The target is a 4Fe-4S Wbl-type domain-containing protein from Actinomycetes: MSTGITSLTEAAYQGDWAPLLAESRKAPGKHWAEEARCTNQDINIFVPLCDGPHEDPEIVKQKLGASLNRPRNLCASCPLAVAARCLVESLRDDDKWGIRAGLLASERSALRTAWQKRVSEEVVQAALRGATGALGKDERDAVIARFAADPSLDPGAVARGLGVTHEYVLKLARRHRQKYRPTSAPQPSTHSADAA

The starting binder is a nanobody of 121 residues: QVQLQESGGGLVQAGGSLRLSCAASRSSYKIVRSNWYRQPPGMQRELVATIYSEDDTKYADSVKGRFTISRDRARNTVYLQMNSLKPEDTGVYYCNALIAKGYRGGIKEYWGQGTQVTVSS

In silico complex, binder last:
Amino acid sequence: MSTGITSLTEAAYQGDWAPLLAESRKAPGKHWAEEARCTNQDINIFVPLCDGPHEDPEIVKQKLGASLNRPRNLCASCPLAVAARCLVESLRDDDKWGIRAGLLASERSALRTAWQKRVSEEVVQAALRGATGALGKDERDAVIARFAADPSLDPGAVARGLGVTHEYVLKLARRHRQKYRPTSAPQPSTHSADAA
Amino acid sequence: QVQLQESGGGLVQAGGSLRLSCAASRSSYKIVRSNWYRQPPGMQRELVATIYSEDDTKYADSVKGRFTISRDRARNTVYLQMNSLKPEDTGVYYCNALIAKGYRGGIKEYWGQGTQVTVSS
């Protein structure tokens, strides 16, 4: 029995994104999709005629019947990290159409809504400017990531927004940059599927 | 990025014909599914015709037998042939497409800016 993508998705529906995100990081680089089982398949089998972001997924499944087996079986054979990365990339790029990680476009609509609500851009921007307020874990991580990437941001303001000392915010940024420094990266392919 | 460009609209007498075209700006991107919508004056936008990747088509009841959607894959262009036009067909016609960007770059929805069709009685 697989504890695979379904259990990661169920945790995400309930607000726990950490398992899905951690698994997706195991498929690094811009060429992660070259290991996907949909490679060299006709993309159209992943865009069923009756499926879409506004459709009822139970009605779509009834109409598709056995024709859903091929795209679903291909996605089920993906390595778990690749399936997780596929789903996370679709959420980051707000991809509304097509089967991703075995999920219909109609099935992913609720997940996309939950994803969009996990990090408030307004709250993150306010914290970067020093506004105090409640930050969820994903919002705190977003603030740290943006501060680490943008040297024009004021460390004092960011420290106030995070509720930490000036010294500690600098430590968080250093840890973030070290954590995401690539140790080895393949040269990008000109045909790489990059969602962003 | 990707842009859809409609053409072929205009003024025509009832019973006449027009052919609308919708071209995508990037030939390396693949149109997976295309639609034509129309917005009659003072009304909501409504779906007129759909062409799928396998060339299956669907039509609104109001245009069946009069309108034909088709495509030229080499030119990355979708057409709407409109015959036996009626004043009720008057409106702004929009093309819409689901386009795959790159190998696994996701499927995005794009809209054209619209072209006016006016059918006089």
């Amino acid at each position: 029995m697989s504890t695979g993508i379904t259990s990661l998705t169920e945790a995400a529906y309930q607000g726990d994104w950490a398992p899905l995100l951690a698994e997706s990081r195991k498929a690094p680089g811009k060429h992660w999709a070259e290991e996907a089982r949909c490679t060299n398949q006709d993309i159209n089998i992943f865009v069923p005629l009756c499926d879409g972001p506004h459709e009822d997924p139970e009605i779509v499944k009834q109409k598709l019947g056995a024709s859903l087996n091929r795209p679903r079986n291909l996605c089920a054979s993906c390595p778990l990290a690749v399936a997780a990365r596929c789903l996370v990339e679709s959420l980051r790029d707000d991809d509304k159409w097509g089967i991703r990680a075995g999920l219909l476009a109609s099935e992913r609509s609720a997940l996309r809504t939950a994803w969009q609500k996990r990090v408030s851009e307004e709250v993150v921007q306010a914290a970067l400017r020093g506004a105090t307020g409640a930050l969820g874990k994903d919002e705190r991580d977003a603030v740290i990531a943006r501060f680490a990437a943008d040297p024009s941001l004021d460390p004092g303001a960011v420290a106030r927004g995070l509720g930490v000392t000036h010294e500690y915010v600098l430590k968080l940024a250093r840890r973030h940059r070290q954590k995401y420094r690539p140790t080895s990266a393949p040269q990008p392919s000109t045909h790489s599927a990059d969602a962003a | 990025q990707v842009q859809l460009q409609e053409s072929g609209g205009g003024l025509v007498q009832a019973g006449g014909s027009l052919r609308l075209s919708c071209a995508a700006s990037r030939s390396s991107y693949k149109i997976v599914r295309s639609n034509w919508y129309r917005q009659p004056p003072g009304m909501q936008r409504e779906l007129v015709a759909t062409i799928y990747s396998e060339d299956d088509t669907k039509y609104a009841d109001s245009v069946k037998g009069r309108f034909t959607i088709s495509r030229d894959r080499a030119r990355n262009t979708v057409y709407l042939q409109m015959n036996s036009l009626k004043p009720e067909d008057t409106g702004v016609y929009y093309c819409n497409a689901l386009i795959a960007k790159g190998y696994r770059g996701g499927i995005k929805e794009y809209w054209g800016q619209g072209t006016q069709v006016t059918v006089s009685s």

The site consists mostly of target loops, with a few helical residues. It offers hydrophobic side chains (Trp32, Ile43, Phe46, Val47, Leu49, Trp97) among polar and charged ones (Asp42, Asn44, Asp95, Arg100). Numbering runs sequentially along each chain and follows no antibody scheme.

Every structure here is predicted, and every binding outcome is computed from those structures rather than measured. Each candidate is made from the parent sequence, meaning the best design so far.

The first candidate carries V32R and R104K. The binder's Val32, in CDR1, rests on target Val47, while its Arg104, in CDR3, touches target Ala33 near the like charge of Arg100. This candidate is predicted to bind far more loosely than the parent sequence. No reliable placement emerges, so contacts cannot explain the loss, though a long, charged side chain may suit the surface at Val47 poorly.

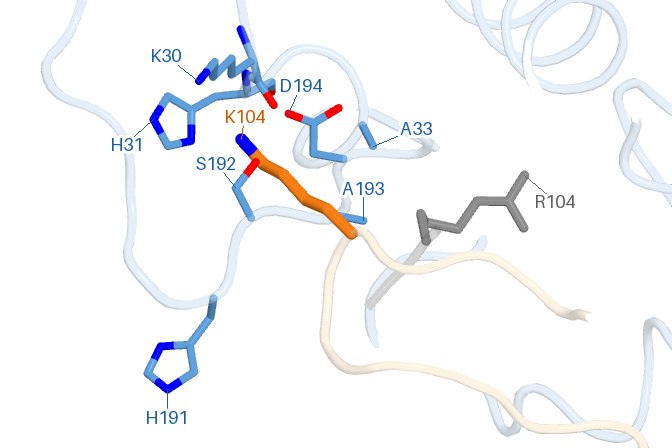
R104K is overlaid on the parent's pose near target Lys30, His31 and Ala33, with the old side chain gray, the new one orange and target residues blue. The close-ups each come from a single predicted structure, whose polar contacts are dashed; the text follows the consensus of the predictions, so the two can differ.

V32T and I107V alter the binder's Val32, on target Val47, and its Ile107, on target Ile43 and Trp97. They leave the predicted hold about as it was, and the parent stays. In a shifted pose, Thr32 grazes target Ile43, Asn44 and Val47, while Val107 meets Val47 and Trp97. Both replacements keep a beta-branched shape, which may be why they are tolerated.

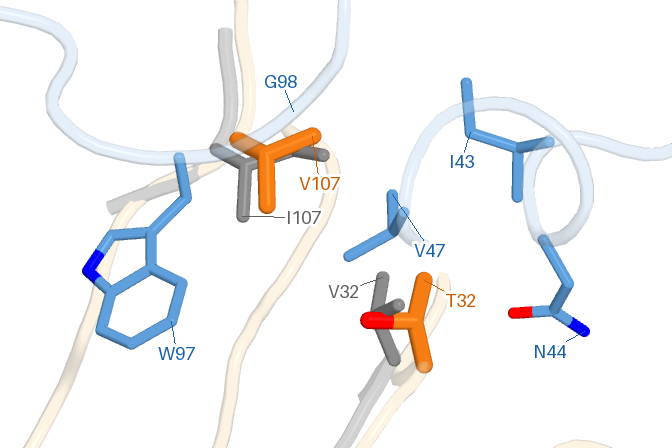
V32T and I107V appear with target Ile43, Asn44, Val47 and Trp97.

Next come D55G and G105F. Binder Asp55 has no steady partner, and Gly105 only brushes target Asp95. This candidate is modelled as a stronger binder and becomes the parent sequence. Phe105 lies against target Trp32 and Arg100, while Gly55 stays unengaged. The pose shifts, and binder Arg33 moves its hydrogen bond from the backbone of target Leu49 to that of Val47. An aromatic ring suits both an indole and a guanidinium group, a plausible source of the gain, although neither edit is tested alone.

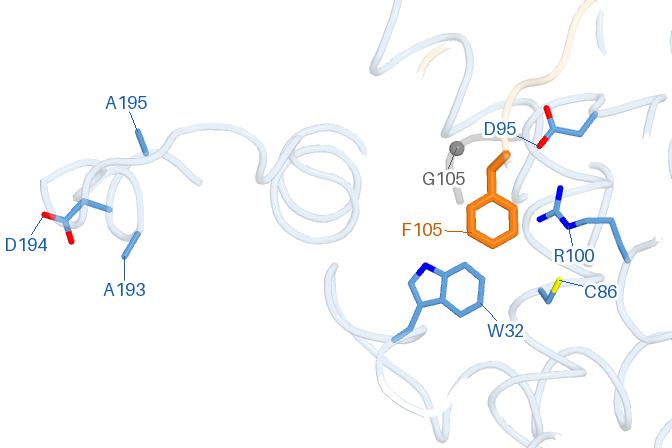
G105F is shown among target Trp32, Cys86, Asp95 and Arg100.

F105A and I107P replace the binder's ring on target Trp32 and Arg100 and its isoleucine on target Trp97. The prediction is a large regression from the parent sequence. The binder finds no dependable pose. Alanine removes aromatic surface and proline restricts the backbone, so either could upset CDR3.

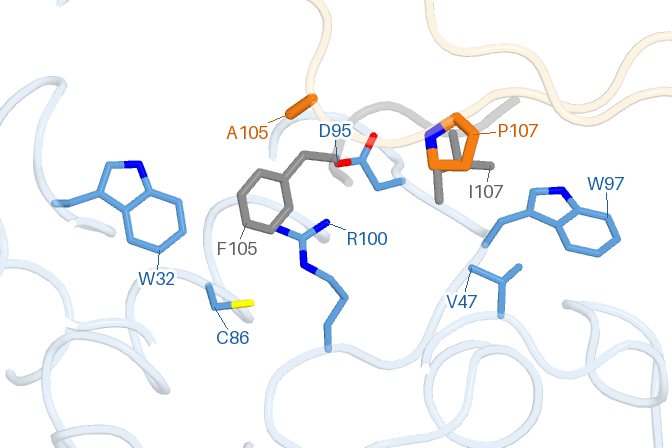
F105A and I107P are overlaid on the parent's pose beside target Trp32, Trp97 and Arg100.

T50I and L98V change binder Thr50, which sits against target Leu49, and binder Leu98, which sits against target Trp97. In the model, the pair seems strongly unfavorable to binding. There is no trustworthy complex to inspect; added bulk at 50 and shorter reach at 98 are both possible causes.

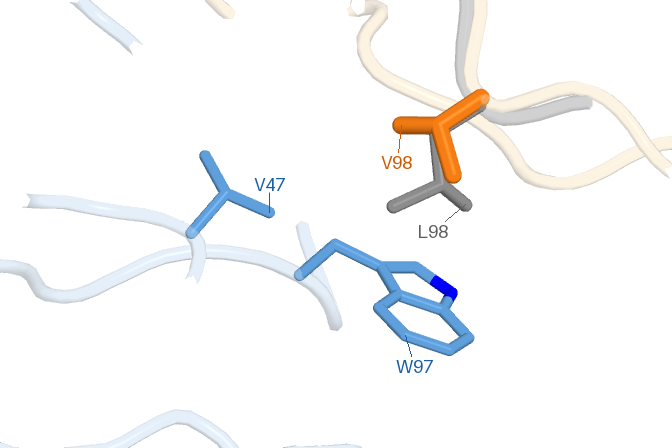
L98V is overlaid on the parent's pose next to target Val47 and Trp97.

Consider K30G with R104H. Binder Lys30 touches target Ile43. Binder Arg104 lies on target Cys38, Ile43 and Phe46, hydrogen bonds to the Ile99 backbone and sits near Arg100. The expected effect on binding is essentially nothing, so the parent is kept. Gly30 loses contact, but in a shifted pose His104 keeps the same packing partners and bonds to the target backbone at Cys38, Gln41 and Ile43. Gains and losses may cancel.

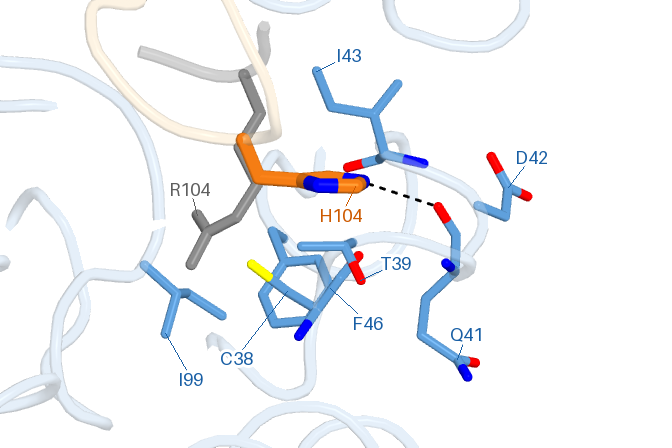
R104H is drawn with target Cys38, Gln41, Ile43 and Phe46.

V32Q and E109Y act on binder Val32, against target Ile43 and Val47, and binder Glu109, against target Trp97. Binding is predicted to be much looser than for the parent sequence. No pose can be trusted, though both replacements are larger and might crowd this hydrophobic patch.

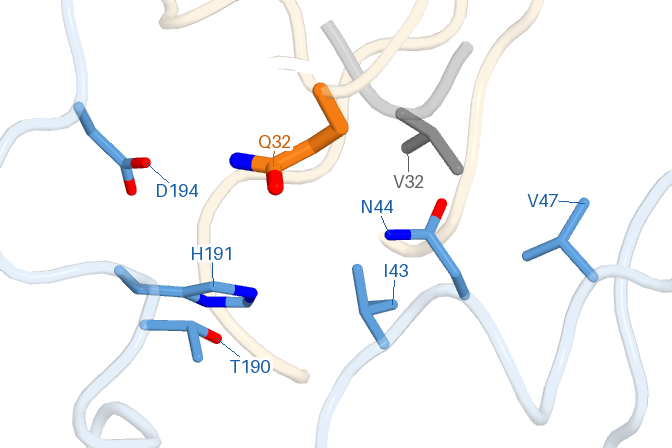
V32Q appears beside target Ile43, Asn44 and Val47.

R33G is paired with R104H. Binder Arg33 bonds to the backbone of target Val47 and leans on Leu49, while binder Arg104 covers target Cys38, Ile43 and Phe46. The edits leave the computed hold looser. The binder adopts a different pose, with Gly33 unengaged and His104 just skimming target Ala33 and Arg100. Since R104H is tolerated alongside K30G, suspicion falls on losing Arg33, though that edit is not isolated.

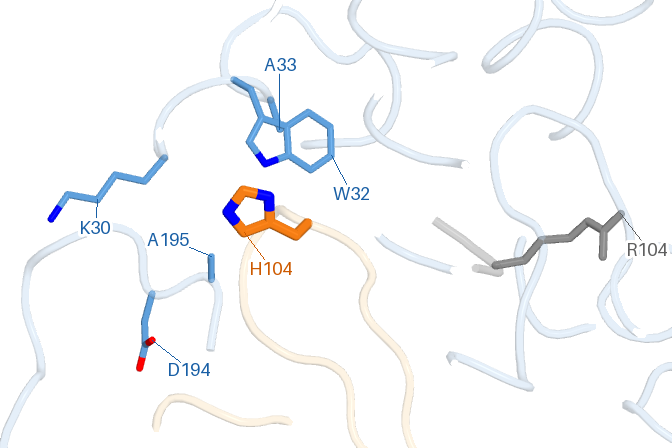
R104H is shown near target Trp32 and Ala33, with the parent overlaid on the new pose.

Y52M and E109F replace binder Tyr52, which contacts target Asn44, and Glu109, the binder's neighbor of target Trp97. This candidate is predicted to be a far weaker binder than the parent sequence. It has no reliable pose. An aromatic residue at 109 again accompanies a large loss, hinting that a ring fits badly there.

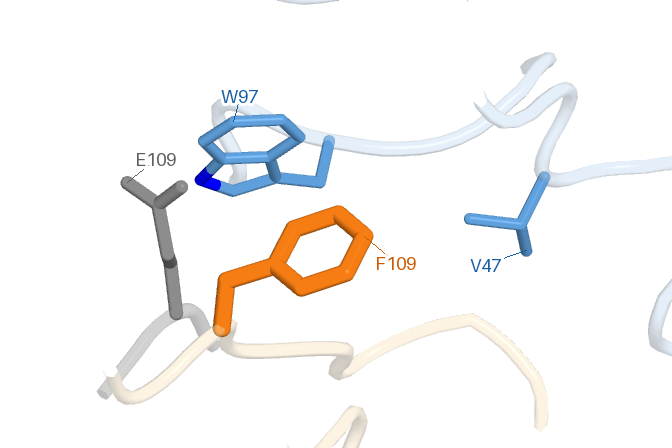
E109F is drawn beside target Val47 and Trp97.

R33P and Y52H revisit binder Arg33, on target Val47 and Leu49, and binder Tyr52, on target Asn44. The computed result is a step back from the parent sequence. The pose shifts, with Pro33 touching Val47 and His52 touching Leu49. Proline cannot donate arginine's hydrogen bond, and binder Gly106 loses its backbone bond to target Asp95; both may contribute.

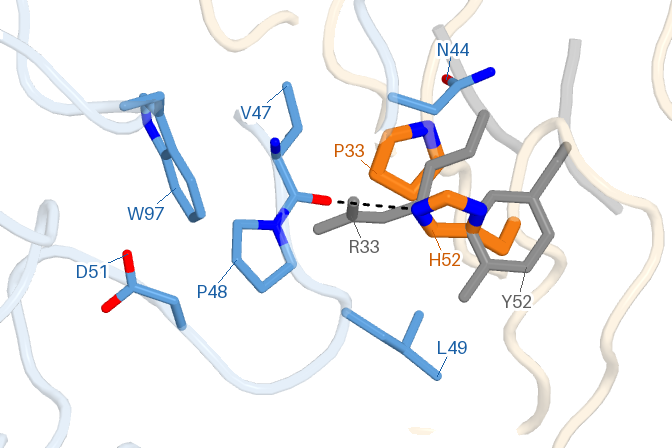
R33P and Y52H appear with target Asn44, Val47 and Leu49.

Y103W and E109I alter binder Tyr103, in faint contact with target Thr39, Asn40 and Ile43, and binder Glu109, on target Trp97. Placed in the parent sequence, they seem very unfavorable to modelled binding. No convincing complex forms. Every hydrophobic replacement at 109 accompanies a large loss, suggesting a need for polarity, although each comes with another edit.

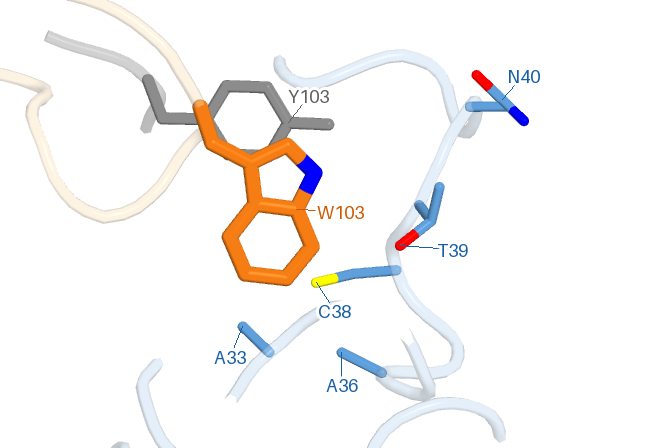
Y103W is shown near target Cys38, Thr39 and Asn40.

E54N and K58Y both lie in CDR2. Binder Glu54 hydrogen bonds to target Asn44 and sits near the like charge of Asp42, while binder Lys58 hardly reaches target Leu49. Their predicted effect is to improve binding, and this candidate becomes the parent sequence. In a shifted pose, Asn54 bonds to Asp42 and Tyr58 rests on Leu49. The neutral amide probably relieves repulsion while the ring adds hydrophobic contact; their shares cannot be separated.

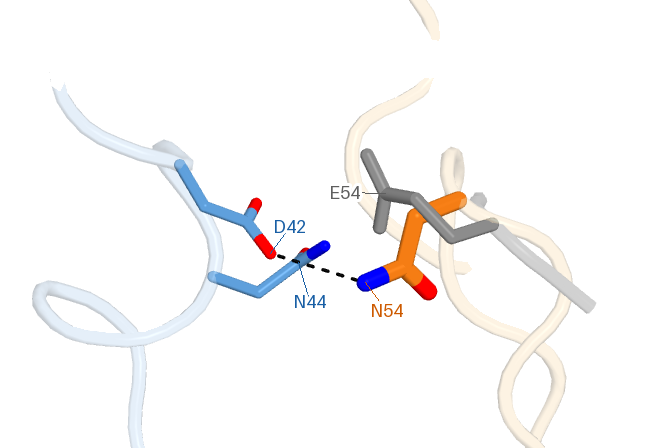
E54N is drawn with target Asp42 and Asn44.

R33E and I107L change binder Arg33, still on the target's Val47 backbone and Leu49, and binder Ile107, on target Trp97. The candidate is expected to bind far more loosely than its parent. Its placement is unresolved. Glutamate cannot donate a hydrogen bond to a backbone carbonyl, a likely handicap shared by the other replacements at 33, but leucine's different branching may also matter.

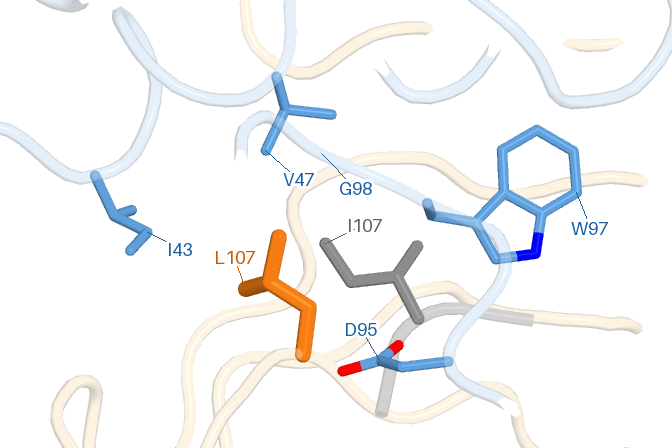
I107L appears among target Ile43, Val47 and Trp97.

Now take R104L and G106N. In this parent, binder Arg104 touches target Cys38 and Thr39, and the backbone of binder Gly106 bonds to target Asp95. The edits leave the modelled hold much as it was and are not kept. After a shift in pose, Leu104 covers target Cys38, Ile43 and Phe46, and Asn106 retains the backbone bond. Packing may therefore matter more than charge at 104.

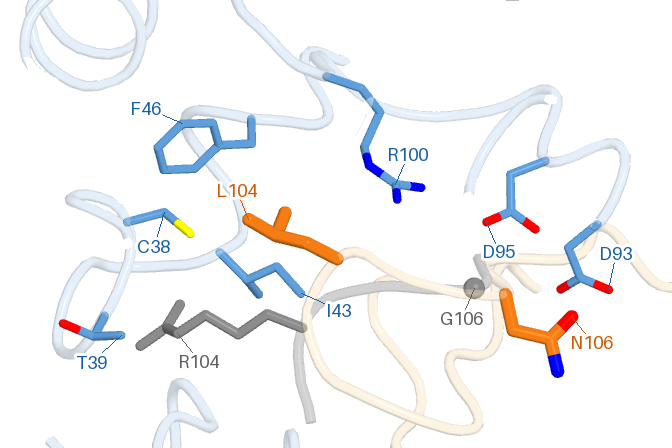
R104L and G106N are shown with target Cys38, Ile43, Phe46 and Asp95.

Y29V and L98I affect binder Tyr29, which has no steady contact, and binder Leu98, on target Trp97. This candidate is computed to be a weaker binder than the parent sequence. Val29 is unengaged and Ile98 still meets Trp97, so the local contacts do not explain it. Elsewhere, binder Asn54 loses its bond to target Asp42 and binder Leu47 leaves target Leu49, suggesting an indirect effect.

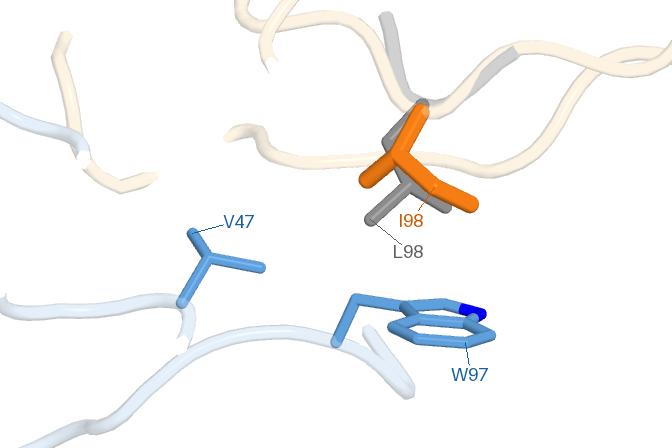
L98I is drawn next to target Val47 and Trp97.

Y52N and E109D shorten binder Tyr52, on target Asn44, and binder Glu109, on target Trp97. The prediction is an improvement, and both edits enter the parent sequence. Asn52 touches target Asn44 and Leu49, while Asp109 keeps the Trp97 contact and adds a hydrogen bond. As the pose shifts, binder Asn54 gains a bond to Asn44, and binder Arg33 trades the target backbone at Val47 for that at Asp51. Smaller polar side chains may let the surfaces fit more closely, though either edit could be responsible.

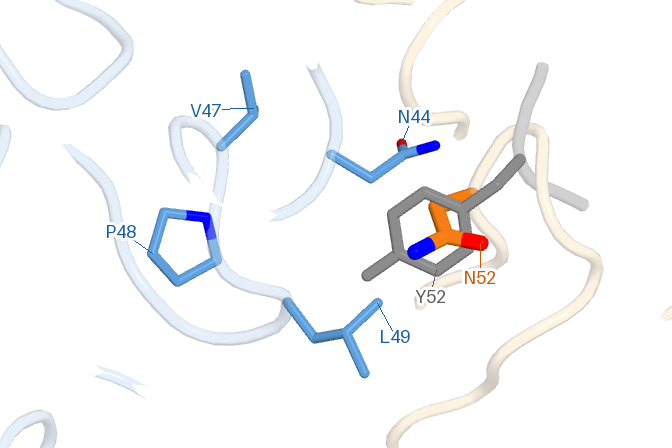
Y52N appears with target Asn44, Val47, Pro48 and Leu49.

D56N and I99A change binder Asp56, against target Leu49, and binder Ile99, which lacks a steady partner. They seem inconsequential for predicted binding, and the parent stands. The pose shifts, with Asn56 only grazing Leu49 and binder Arg33 gaining contact with target Val47. Neither edited side chain appears essential.

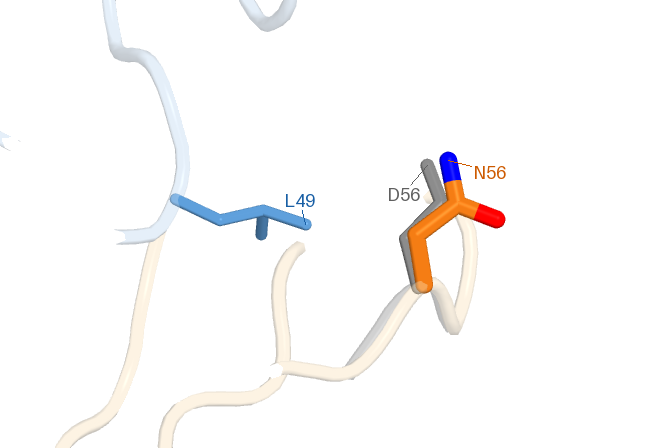
D56N is shown beside target Leu49.

The best design carries Y52N, E54N, D55G, K58Y, G105F and E109D. Its interface is modelled with confidence, and it is predicted to bind far better than the starting nanobody: QVQLQESGGGLVQAGGSLRLSCAASRSSYKIVRSNWYRQPPGMQRELVATINSNGDTYYADSVKGRFTISRDRARNTVYLQMNSLKPEDTGVYYCNALIAKGYRFGIKDYWGQGTQVTVSS

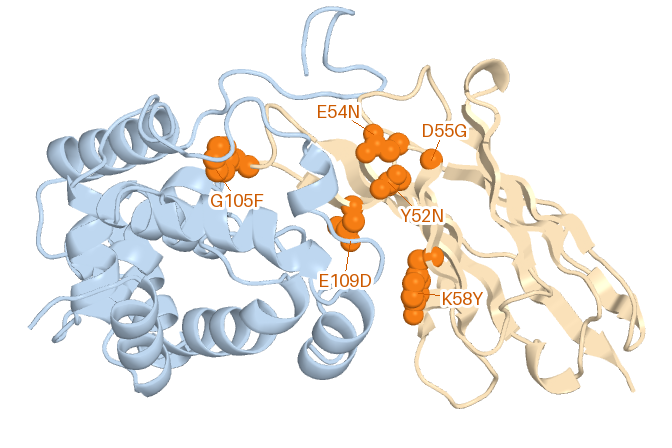
The final complex shows the target in pale blue and the binder in pale orange, with side chains that differ from the start as orange spheres.

The predictions favor a binder that covers the target's hydrophobic patches and hydrogen bonds around them. In CDR3, that means an aromatic ring at 105 against target Trp32 and Arg100, with binder Leu98, Ile107 and a short acid at 109 around target Trp97. Position 104 calls for a side chain that covers target Cys38, Ile43 and Phe46, as arginine, histidine and leucine all can.

In CDR1, they favor a small branched residue at 32 and arginine at 33, which in the final model bonds to the target backbone at Pro48, Leu49 and Asp51. In CDR2, they favor neutral amides at 52 and 54, facing target Asn44 and Asp42, with binder Thr50 and Tyr58 on target Leu49.

They argue against hydrophobic residues at 109, long side chains at 32, losing Arg33, and changing Leu98. Because all edits come in pairs, these preferences for single positions remain inferences.